The target is a DsbA family protein from Streptomyces, or possibly one domain of it. Proteins of this family typically help form disulfide bonds. The binder is a helical minibinder of 69 residues.

Target sequence: MTDSVILDVWCELQCPDCHRALDDVRALRARYGDRLDIRLRHFPLEKHKHSFAAAQAAEEAVEQGRGWPYAEAVLARTAELAERGEPVLLDVARELGLDVEEFDTALIDGRHILIVDADQAEGKAIGVTGTPTYVIDGQRLDGGKSQDDLRARIEEIADRLLADAGESA

Starting binder: MSRRRRRREFRRRLDRARTAEERYEIYLELYRDRGFEGFDPEDDDDDDDNSFKRQLKIVLKRLYKKFTQ

Modelled complex:
Amino acid sequence: MTDSVILDVWCELQCPDCHRALDDVRALRARYGDRLDIRLRHFPLEKHKHSFAAAQAAEEAVEQGRGWPYAEAVLARTAELAERGEPVLLDVARELGLDVEEFDTALIDGRHILIVDADQAEGKAIGVTGTPTYVIDGQRLDGGKSQDDLRARIEEIADRLLADAGESA
Amino acid sequence: MSRRRRRREFRRRLDRARTAEERYEIYLELYRDRGFEGFDPEDDDDDDDNSFKRQLKIVLKRLYKKFTQ
Repeated sequence: MTDSVILDVWCELQCPDCHRALDDVRALRARYGDRLDIRLRHFPLEKHKHSFAAAQAAEEAVEQGRGWPYAEAVLARTAELAERGEPVLLDVARELGLDVEEFDTALIDGRHILIVDADQAEGKAIGVTGTPTYVIDGQRLDGGKSQDDLRARIEEIADRLLADAGESA
Repeated sequence: MSRRRRRREFRRRLDRARTAEERYEIYLELYRDRGFEGFDPEDDDDDDDNSFKRQLKIVLKRLYKKFTQ
């Protein structure tokens, strides 16, 4: 039984706002370490042709233990992904030292289609309409406009939850 | 039955599938379950605006090639 606080980050890997949000994700990871479990949740946007495939690729990277490094690398190449498509997803996997044959097989077999579909359905059900969107302690926070106010609010909620759990110890 | 429960059932069936043909049939059932029609594995049709449908068609075509070759 873990005392970590869960932060769900609803992302789309062709989204420039999600790329900018990585500064917040890194800062939160540095501040809280394992006490904040920052989870990648998929919300592929229909206007971005390769976003669903990129989400599947990120799930394979999660299975191989490199989910956030993979997502971050893809987000750094959104223009390249838009232009070249799925070959970029394999290039990133290779550069990160992932098992590229297993990676390619997962994409061919559609191994993660239903996981991405489930994330998108859950996001819609809780009111996600754009990316990034953060959920912590049941509170949905829209991160698409301002990063500074958002990180401060996430920290406030996380500190409160962690203080409550630690005070009873 | 809710879509969440049906999704879990499809996932279990895919985990147990042993061949490309078995997976093809399961994904084809999923395609129909979502109300999509007219899948033709040999049709090189255009991109769909629905990203789930598009990806499912890609997988179906790839699987079809694996077990018909």

The site on the target combines a loop bearing Glu46 and Lys49, helical residues Phe52, Ala53, Gln56 and Glu86, and a largely helical stretch from Leu107 to Ala121. All structures and binding effects here are computed, and none has been tested by experiment.

Each trial makes replacements in the working design, the best binder so far, and is compared with it. Replacements carry forward only when the calculation favors them.

## Trial 1

Problem: What happens when glutamine 55 to glutamate and valine 59 to threonine are made in the binder's helix 3?

Solution: The pair is predicted to strengthen binding, and both enter the working design. Like the glutamine, Glu55 lies against target Phe52 and Ala53 and hydrogen-bonds to Gln56. Thr59 still meets target Gly110 but leaves Asp109, against which binder Arg23 now rests. A small polar side chain may suit this polar loop, though neither replacement is tested alone.

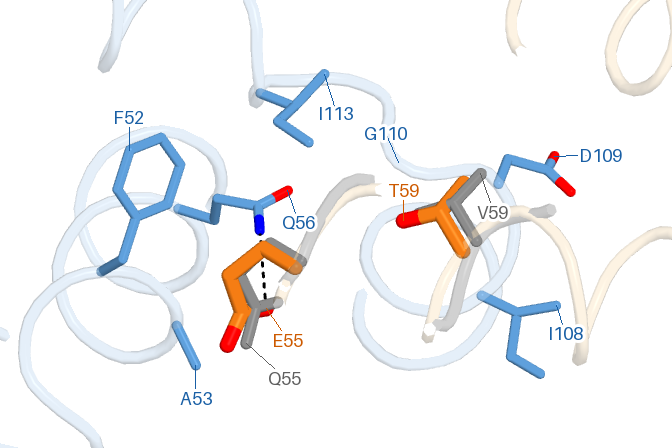
Glutamine 55 to glutamate and valine 59 to threonine near target Phe52, Gln56 and Gly110, with old side chains gray, new ones orange and target residues blue. Throughout, dashed lines are the polar contacts of just the one model drawn; the description keeps to bonds found in a majority of the models.

## Trial 2

Problem: How does the binder fare with arginine 7 to valine in helix 1 and threonine 59 to asparagine?

Solution: Binding is predicted to weaken sharply. Arg7 lies along target Leu114, Asp117 and Ala118 and forms a salt bridge with Asp117, whereas short, uncharged valine meets only Leu114 and Ile115. Asn59 gains hydrogen bonds to the target backbone at Asp109 and Gly110, but binder Arg23 loses its hold on Asp109. The lost arginine interactions may outweigh the gains.

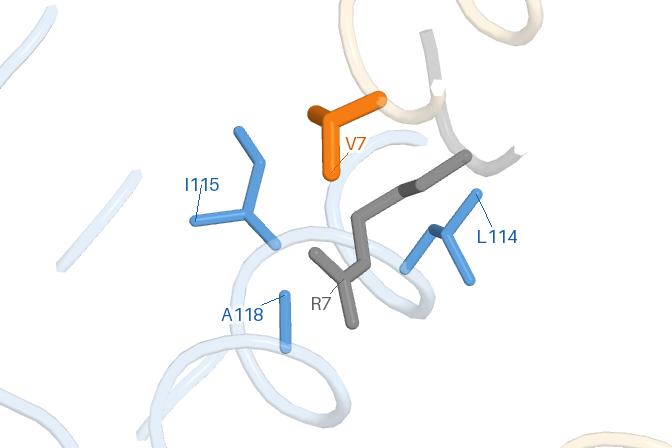
Arginine 7 to valine near target Leu114, Ile115 and Ala118, with the old binder laid onto the new pose.

## Trial 3

Problem: What follows from phenylalanine 10 to leucine in helix 1 and serine 51 to alanine in helix 3?

Solution: The calculation strongly disfavors the pair. Either residue at binder position 10 only grazes target Leu114. Ala51 keeps its backbone hydrogen bond to target Glu46, but loses the serine's side-chain bond to it and the contact with target Phe52. The missing hydroxyl may matter, as may backbone bonds to target Asp109 lost elsewhere.

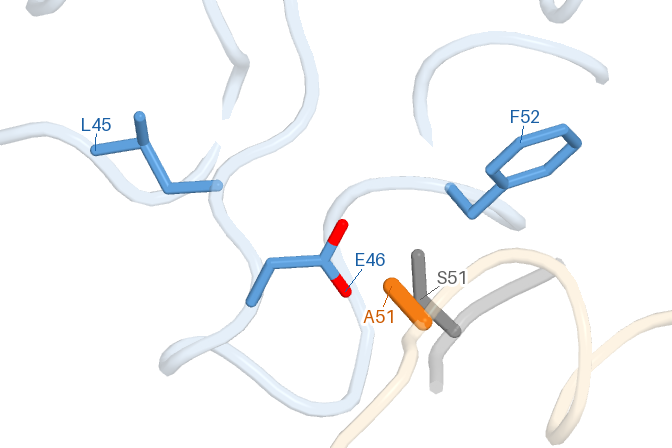
Serine 51 to alanine beside target Leu45, Glu46 and Phe52.

## Trial 4

Problem: What is the effect of arginine 34 to histidine in helix 2 with arginine 62 to histidine in helix 3?

Solution: Together they are predicted to diminish binding greatly. His34 offers target Asp117 a hydrogen bond in place of a salt bridge. His62 rests on target Ile108 and Asp109 but gives up the salt bridge to Glu86. Histidine, shorter and mostly neutral, is probably a poorer partner for these acids.

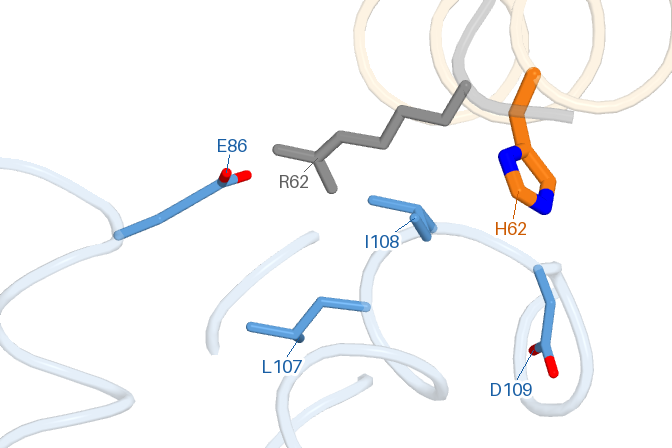
Arginine 62 to histidine near target Glu86, Ile108 and Asp109.

## Trial 5

Problem: How do tyrosine 27 to lysine in helix 2, threonine 59 to tyrosine and leucine 63 to phenylalanine in helix 3 affect binding?

Solution: The set is heavily disfavored by the calculation. Beforehand, binder Tyr27 hydrogen-bonds to the target backbone at Asp109 and Gly110, Thr59 sits against Gly110, and Leu63 brushes Ile108 and Asp109. The new rings might crowd this loop, but the variant has no reliable placement from which to judge.

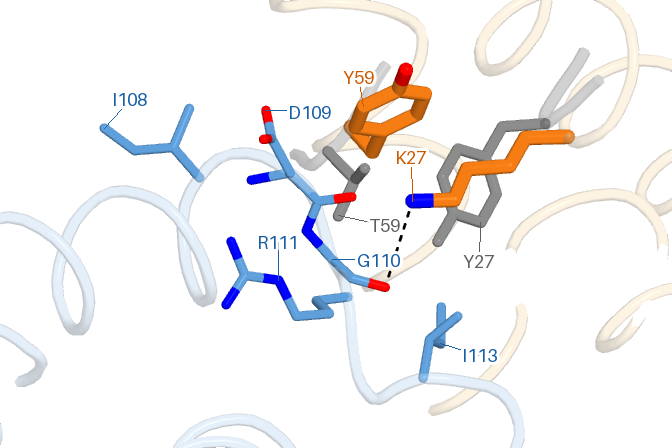
Threonine 59 to tyrosine and tyrosine 27 to lysine near target Asp109, Gly110 and Ile113.

## Trial 6

Problem: What comes of asparagine 50 to histidine, serine 51 to arginine and phenylalanine 52 to tyrosine, where a binder loop enters helix 3?

Solution: These are predicted to weaken binding substantially. Position 50 stays marginal. Arg51 trades the serine's bond to the target Glu46 side chain for bonds to the backbone of Glu46 and His48, and moves from target Phe52 toward Lys49. Tyr52 retains target Phe52, Ile113 and Asp117 as partners. The contacts do not clearly explain so large a drop.

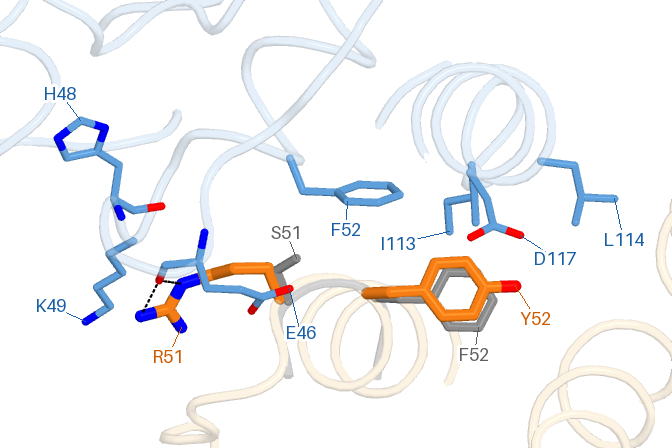
Serine 51 to arginine and phenylalanine 52 to tyrosine near target Glu46, Lys49, Phe52 and Ile113.

## Trial 7

Problem: How does the binder fare with arginine 11 to glutamine in helix 1, tyrosine 27 to leucine and glutamate 55 to glutamine?

Solution: The combination is predicted to boost binding, and all three join the working design. Gln11 largely withdraws from target Leu114 and Ile115, and Leu27 gives up the tyrosine's backbone bonds. The restored Gln55 fits against target Phe52, Ala53, Gln56 and Ile113, without glutamate's hydrogen bond to Gln56. Binder Arg23 gains a salt bridge to target Asp109 as binder Lys66 loses one. Closer packing at 55 and this new pairing may help, but no replacement can be credited individually.

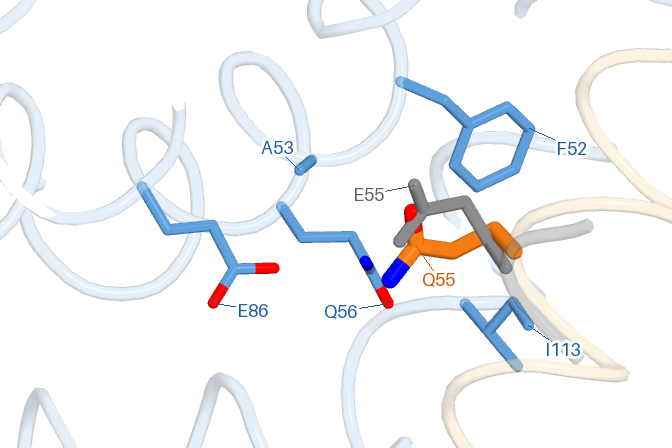
Glutamate 55 to glutamine among target Phe52, Ala53, Gln56 and Ile113.

## Trial 8

Problem: What do leucine 56 to serine and arginine 62 to methionine do in helix 3?

Solution: They are predicted to diminish binding markedly. Small, polar Ser56 hardly reaches target Ile113, which the leucine covers. Met62 stays against target Ile108 but cannot pair with Glu86. As with histidine at 62, nonpolar contact without the charge may be insufficient.

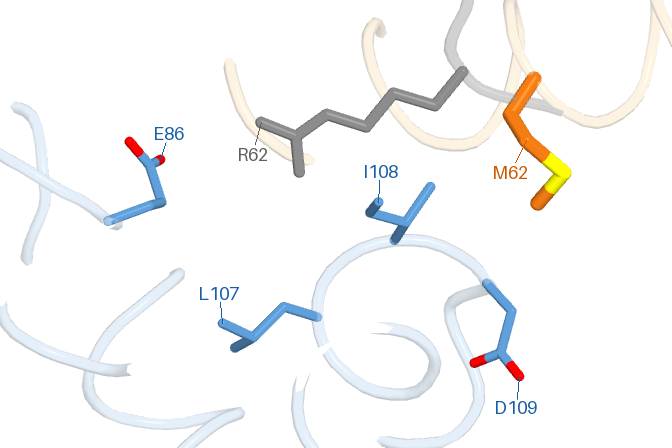
Arginine 62 to methionine near target Glu86 and Ile108.

## Trial 9

Problem: What results from arginine 7 to tyrosine, leucine 27 to methionine and lysine 66 to methionine, one in each helix?

Solution: The calculation disfavors this set. Tyr7 still lies on target Leu114 and Asp117, but leaves Ala118 and exchanges the salt bridge for a hydrogen bond. Binder Arg3 now pairs with Asp117, perhaps softening the loss. Met27 makes fuller contact than leucine, with target Gly110 and Ile113, while position 66 remains peripheral.

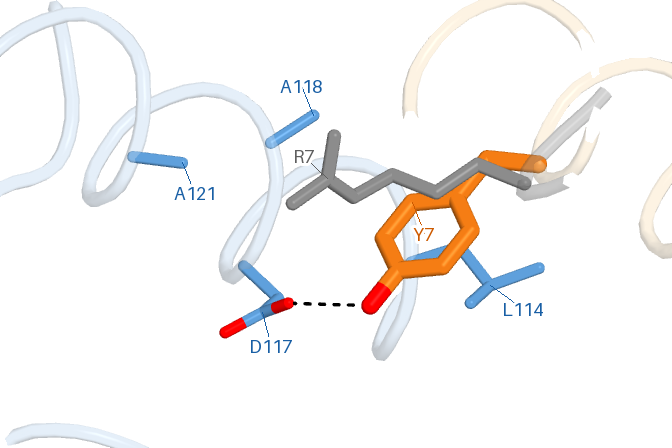
Arginine 7 to tyrosine beside target Leu114, Asp117 and Ala118.

## Trial 10

Problem: What happens with leucine 14 to arginine in helix 1 and leucine 63 to tyrosine?

Solution: Binding is predicted to weaken greatly. Binder Leu14 only skims target Gly110 and Leu114, and binder Leu63 only skims Ile108 and Asp109. The variant cannot be placed with confidence, so contacts give no explanation. The leucines might support the binder's own fold.

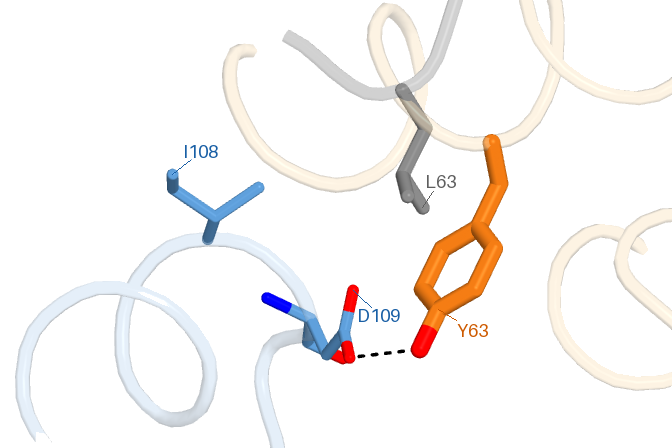
Leucine 63 to tyrosine near target Ile108 and Asp109.

## Trial 11

Problem: How do leucine 30 to serine in helix 2, phenylalanine 52 to leucine and glutamine 55 to aspartate play out?

Solution: The trio is strongly disfavored by the calculation. Ser30 still touches target Leu114, but Leu52 and Asp55 both lose target Ile113. Asp55 also leaves target Ala53, although it hydrogen-bonds to Gln56. The smaller side chains probably cover this nonpolar patch less well.

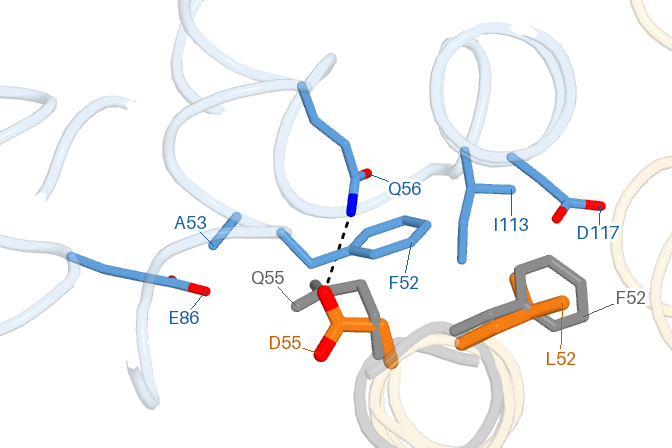
Glutamine 55 to aspartate and phenylalanine 52 to leucine near target Phe52, Gln56 and Ile113.

## Trial 12

Problem: What is the effect of glutamine 11 to tryptophan with arginine 34 to aspartate?

Solution: The pair is predicted to diminish binding steeply. Trp11 adds contact with target Leu114 and Ile115, but binder Arg7 no longer lies against Asp117 and Ala118. Asp34 has no lasting target contact, and its negative charge probably suits target Asp117 poorly compared with the arginine's salt bridge.

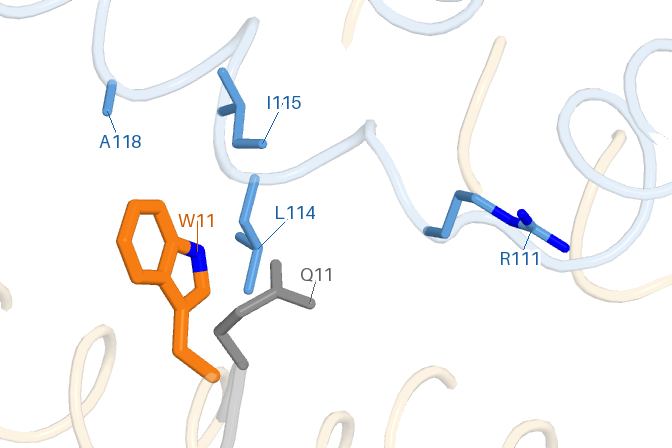
Glutamine 11 to tryptophan near target Arg111, Leu114 and Ile115.

## Trial 13

Problem: What follows from arginine 7 to lysine and serine 51 to arginine?

Solution: The calculation disfavors them by a wide margin. Lys7 preserves the salt bridge to target Asp117 but not the packing along Leu114, Asp117 and Ala118, suggesting that charge alone is not enough. Arg51 bonds to the target Glu46 backbone, losing the serine's bonds to that side chain and to Gln120. Binder Arg51 and Arg54 both lie against target Lys49, where like charges may repel.

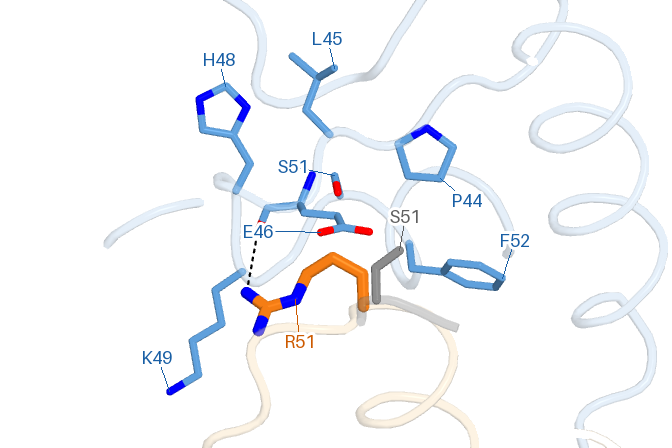
Serine 51 to arginine beside target Glu46, Lys49 and Phe52.

## Trial 14

Problem: How does the binder respond to glutamine 11 to glutamate, arginine 23 to glutamine in helix 2 and aspartate 49 to glutamine in the loop?

Solution: Binding is predicted to weaken considerably. Glu11 settles against target Leu114, and binder position 49 remains marginal. Arg23 holds target Asp109 through packing, a salt bridge and a backbone hydrogen bond, whereas neutral Gln23 scarcely reaches it. This is the likeliest cost.

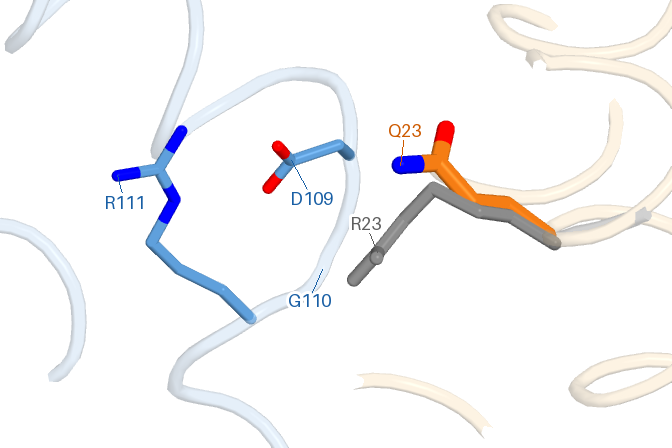
Arginine 23 to glutamine near target Asp109, Gly110 and Arg111.

## Trial 15

Problem: What comes of leucine 27 to aspartate and aspartate 49 to leucine?

Solution: These are heavily disfavored by the calculation. Beforehand, binder Leu27 lightly touches target Asp109 and Ile113, and binder Asp49 grazes Glu46. An acid at 27 could repel Asp109, but no dependable pose emerges to support that idea.

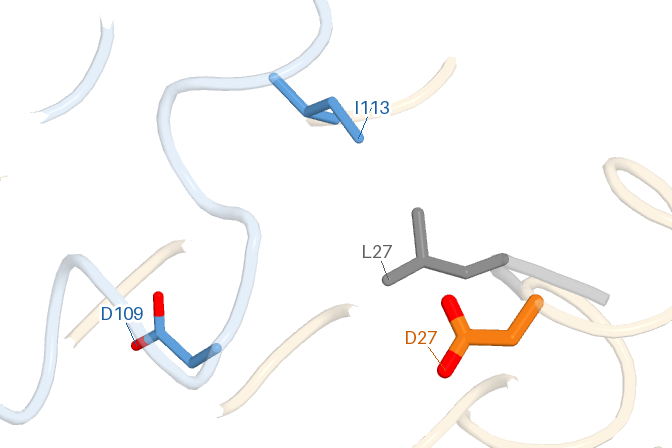
Leucine 27 to aspartate near target Asp109 and Ile113, with the variant laid onto the earlier design's pose.

## Trial 16

Problem: What do phenylalanine 10 to methionine, phenylalanine 52 to tyrosine and arginine 54 to isoleucine in helix 3 do together?

Solution: They are predicted to diminish binding sharply. Met10 gains contact with target Leu114, and Ile54 loses the arginine's faint contact with the Glu46 loop. Tyr52 hydrogen-bonds to target Asp117 but leaves Ile113. Binder Arg23 also loses its salt bridge, and binder Ser51 its backbone bond to Glu46, so the cost may be spread across the interface.

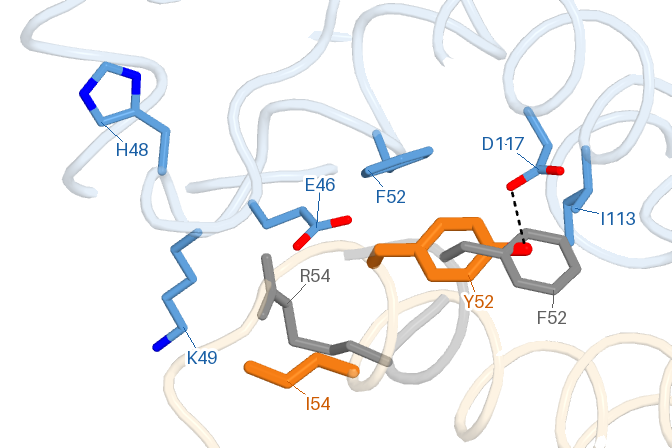
Phenylalanine 52 to tyrosine and arginine 54 to isoleucine near target Glu46, Phe52, Ile113 and Asp117.

## Trial 17

Problem: What results from phenylalanine 10 to leucine, aspartate 49 to glycine and lysine 66 to arginine?

Solution: The set is predicted to weaken binding. All three positions are peripheral before and after, and their contacts do not explain the result. The effect may be indirect, since binder Arg7 stops lying against target Asp117 and binder Gln55 against Gln56.

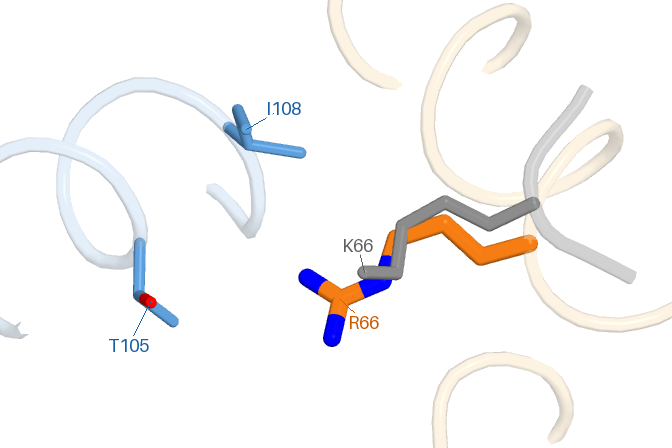
Lysine 66 to arginine near target Thr105 and Ile108.

## Trial 18

Problem: How do glutamine 11 to glutamate and phenylalanine 52 to methionine affect binding?

Solution: The calculation strongly disfavors the pair. Glu11 again meets target Leu114, while Met52 keeps target Phe52 and Asp117 but loses Ile113. Binder Arg23 also loses its salt bridge. A flexible chain may fill the space at 52 less well than the phenyl ring.

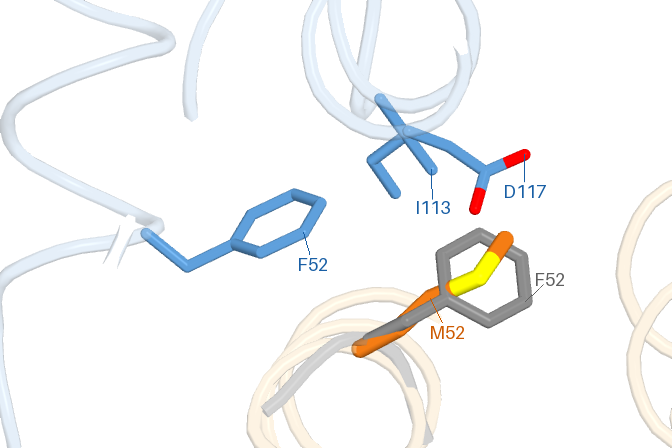
Phenylalanine 52 to methionine among target Phe52, Ile113 and Asp117.

## Trial 19

Problem: What happens with aspartate 49 to asparagine, phenylalanine 52 to arginine and arginine 62 to histidine?

Solution: Binding is predicted to diminish greatly. Asn49 stays marginal. Arg52 forms salt bridges with target Glu46 and Asp117 and a hydrogen bond to Gln120, but leaves Ile113 and approaches positively charged Lys124. Binder Arg7 loses its bridge to Asp117, and His62 makes none to Glu86. The new charge pairs seem not to repay these losses.

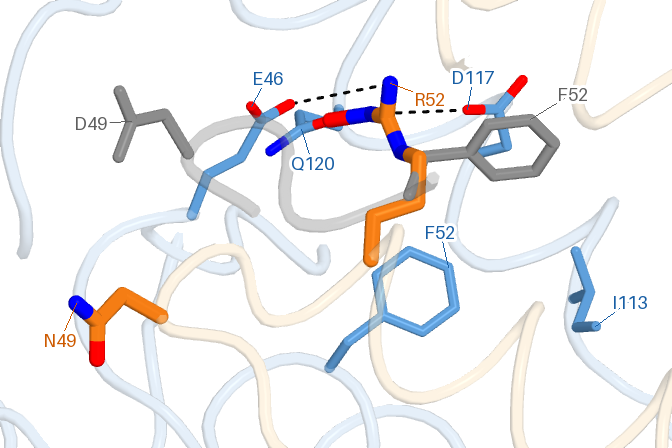
Phenylalanine 52 to arginine and aspartate 49 to asparagine near target Glu46, Phe52, Asp117 and Gln120.

## What the predictions favor

The best design is the working design from trial 7. It differs from the start by arginine 11 to glutamine, tyrosine 27 to leucine and valine 59 to threonine. It is predicted to bind far more strongly, and its interface is modeled with confidence.

Final binder: MSRRRRRREFQRRLDRARTAEERYEILLELYRDRGFEGFDPEDDDDDDDNSFKRQLKITLKRLYKKFTQ

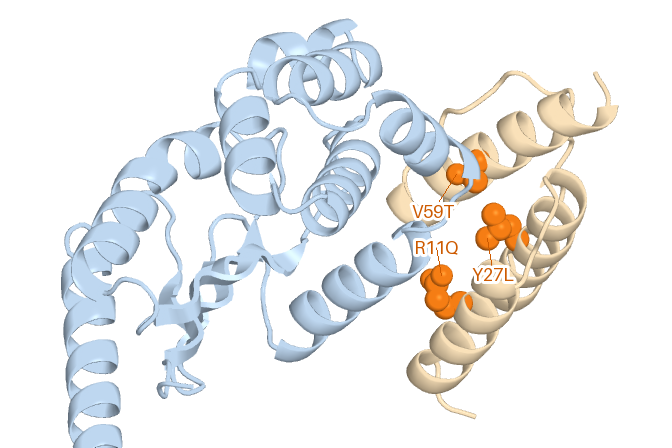
The whole final complex, with the target pale blue, the binder pale orange and side chains that differ from the start as orange spheres.

Every trial combines replacements, so preferences at single positions are inferences. The predictions favor a nonpolar center: a phenyl ring at binder position 52 against target Phe52 and Ile113, leucine at 56 on Ile113, and leucine at 30 on Leu114. Glutamine at 55 has the reach to span target Phe52, Ala53, Gln56 and Ile113.

Around this center they favor arginines facing the target's acids: binder Arg7 and Arg34 at Asp117, Arg23 at Asp109, and Arg62 at Glu86. Arginine supplies both charge and a long side chain for packing. A small hydroxyl at binder position 51 suits target Glu46 and Gln120, and modestly sized threonine at 59 and leucine at 27 are accepted beside the Asp109 loop.

The calculation argues against variants that remove those arginines, shrink or add polarity to the nonpolar center, put a charge at binder position 27, place arginine at 51 beside target Lys49, or bring aromatic rings to 59 and 63. It also cautions against gaining a new contact at the expense of established ones.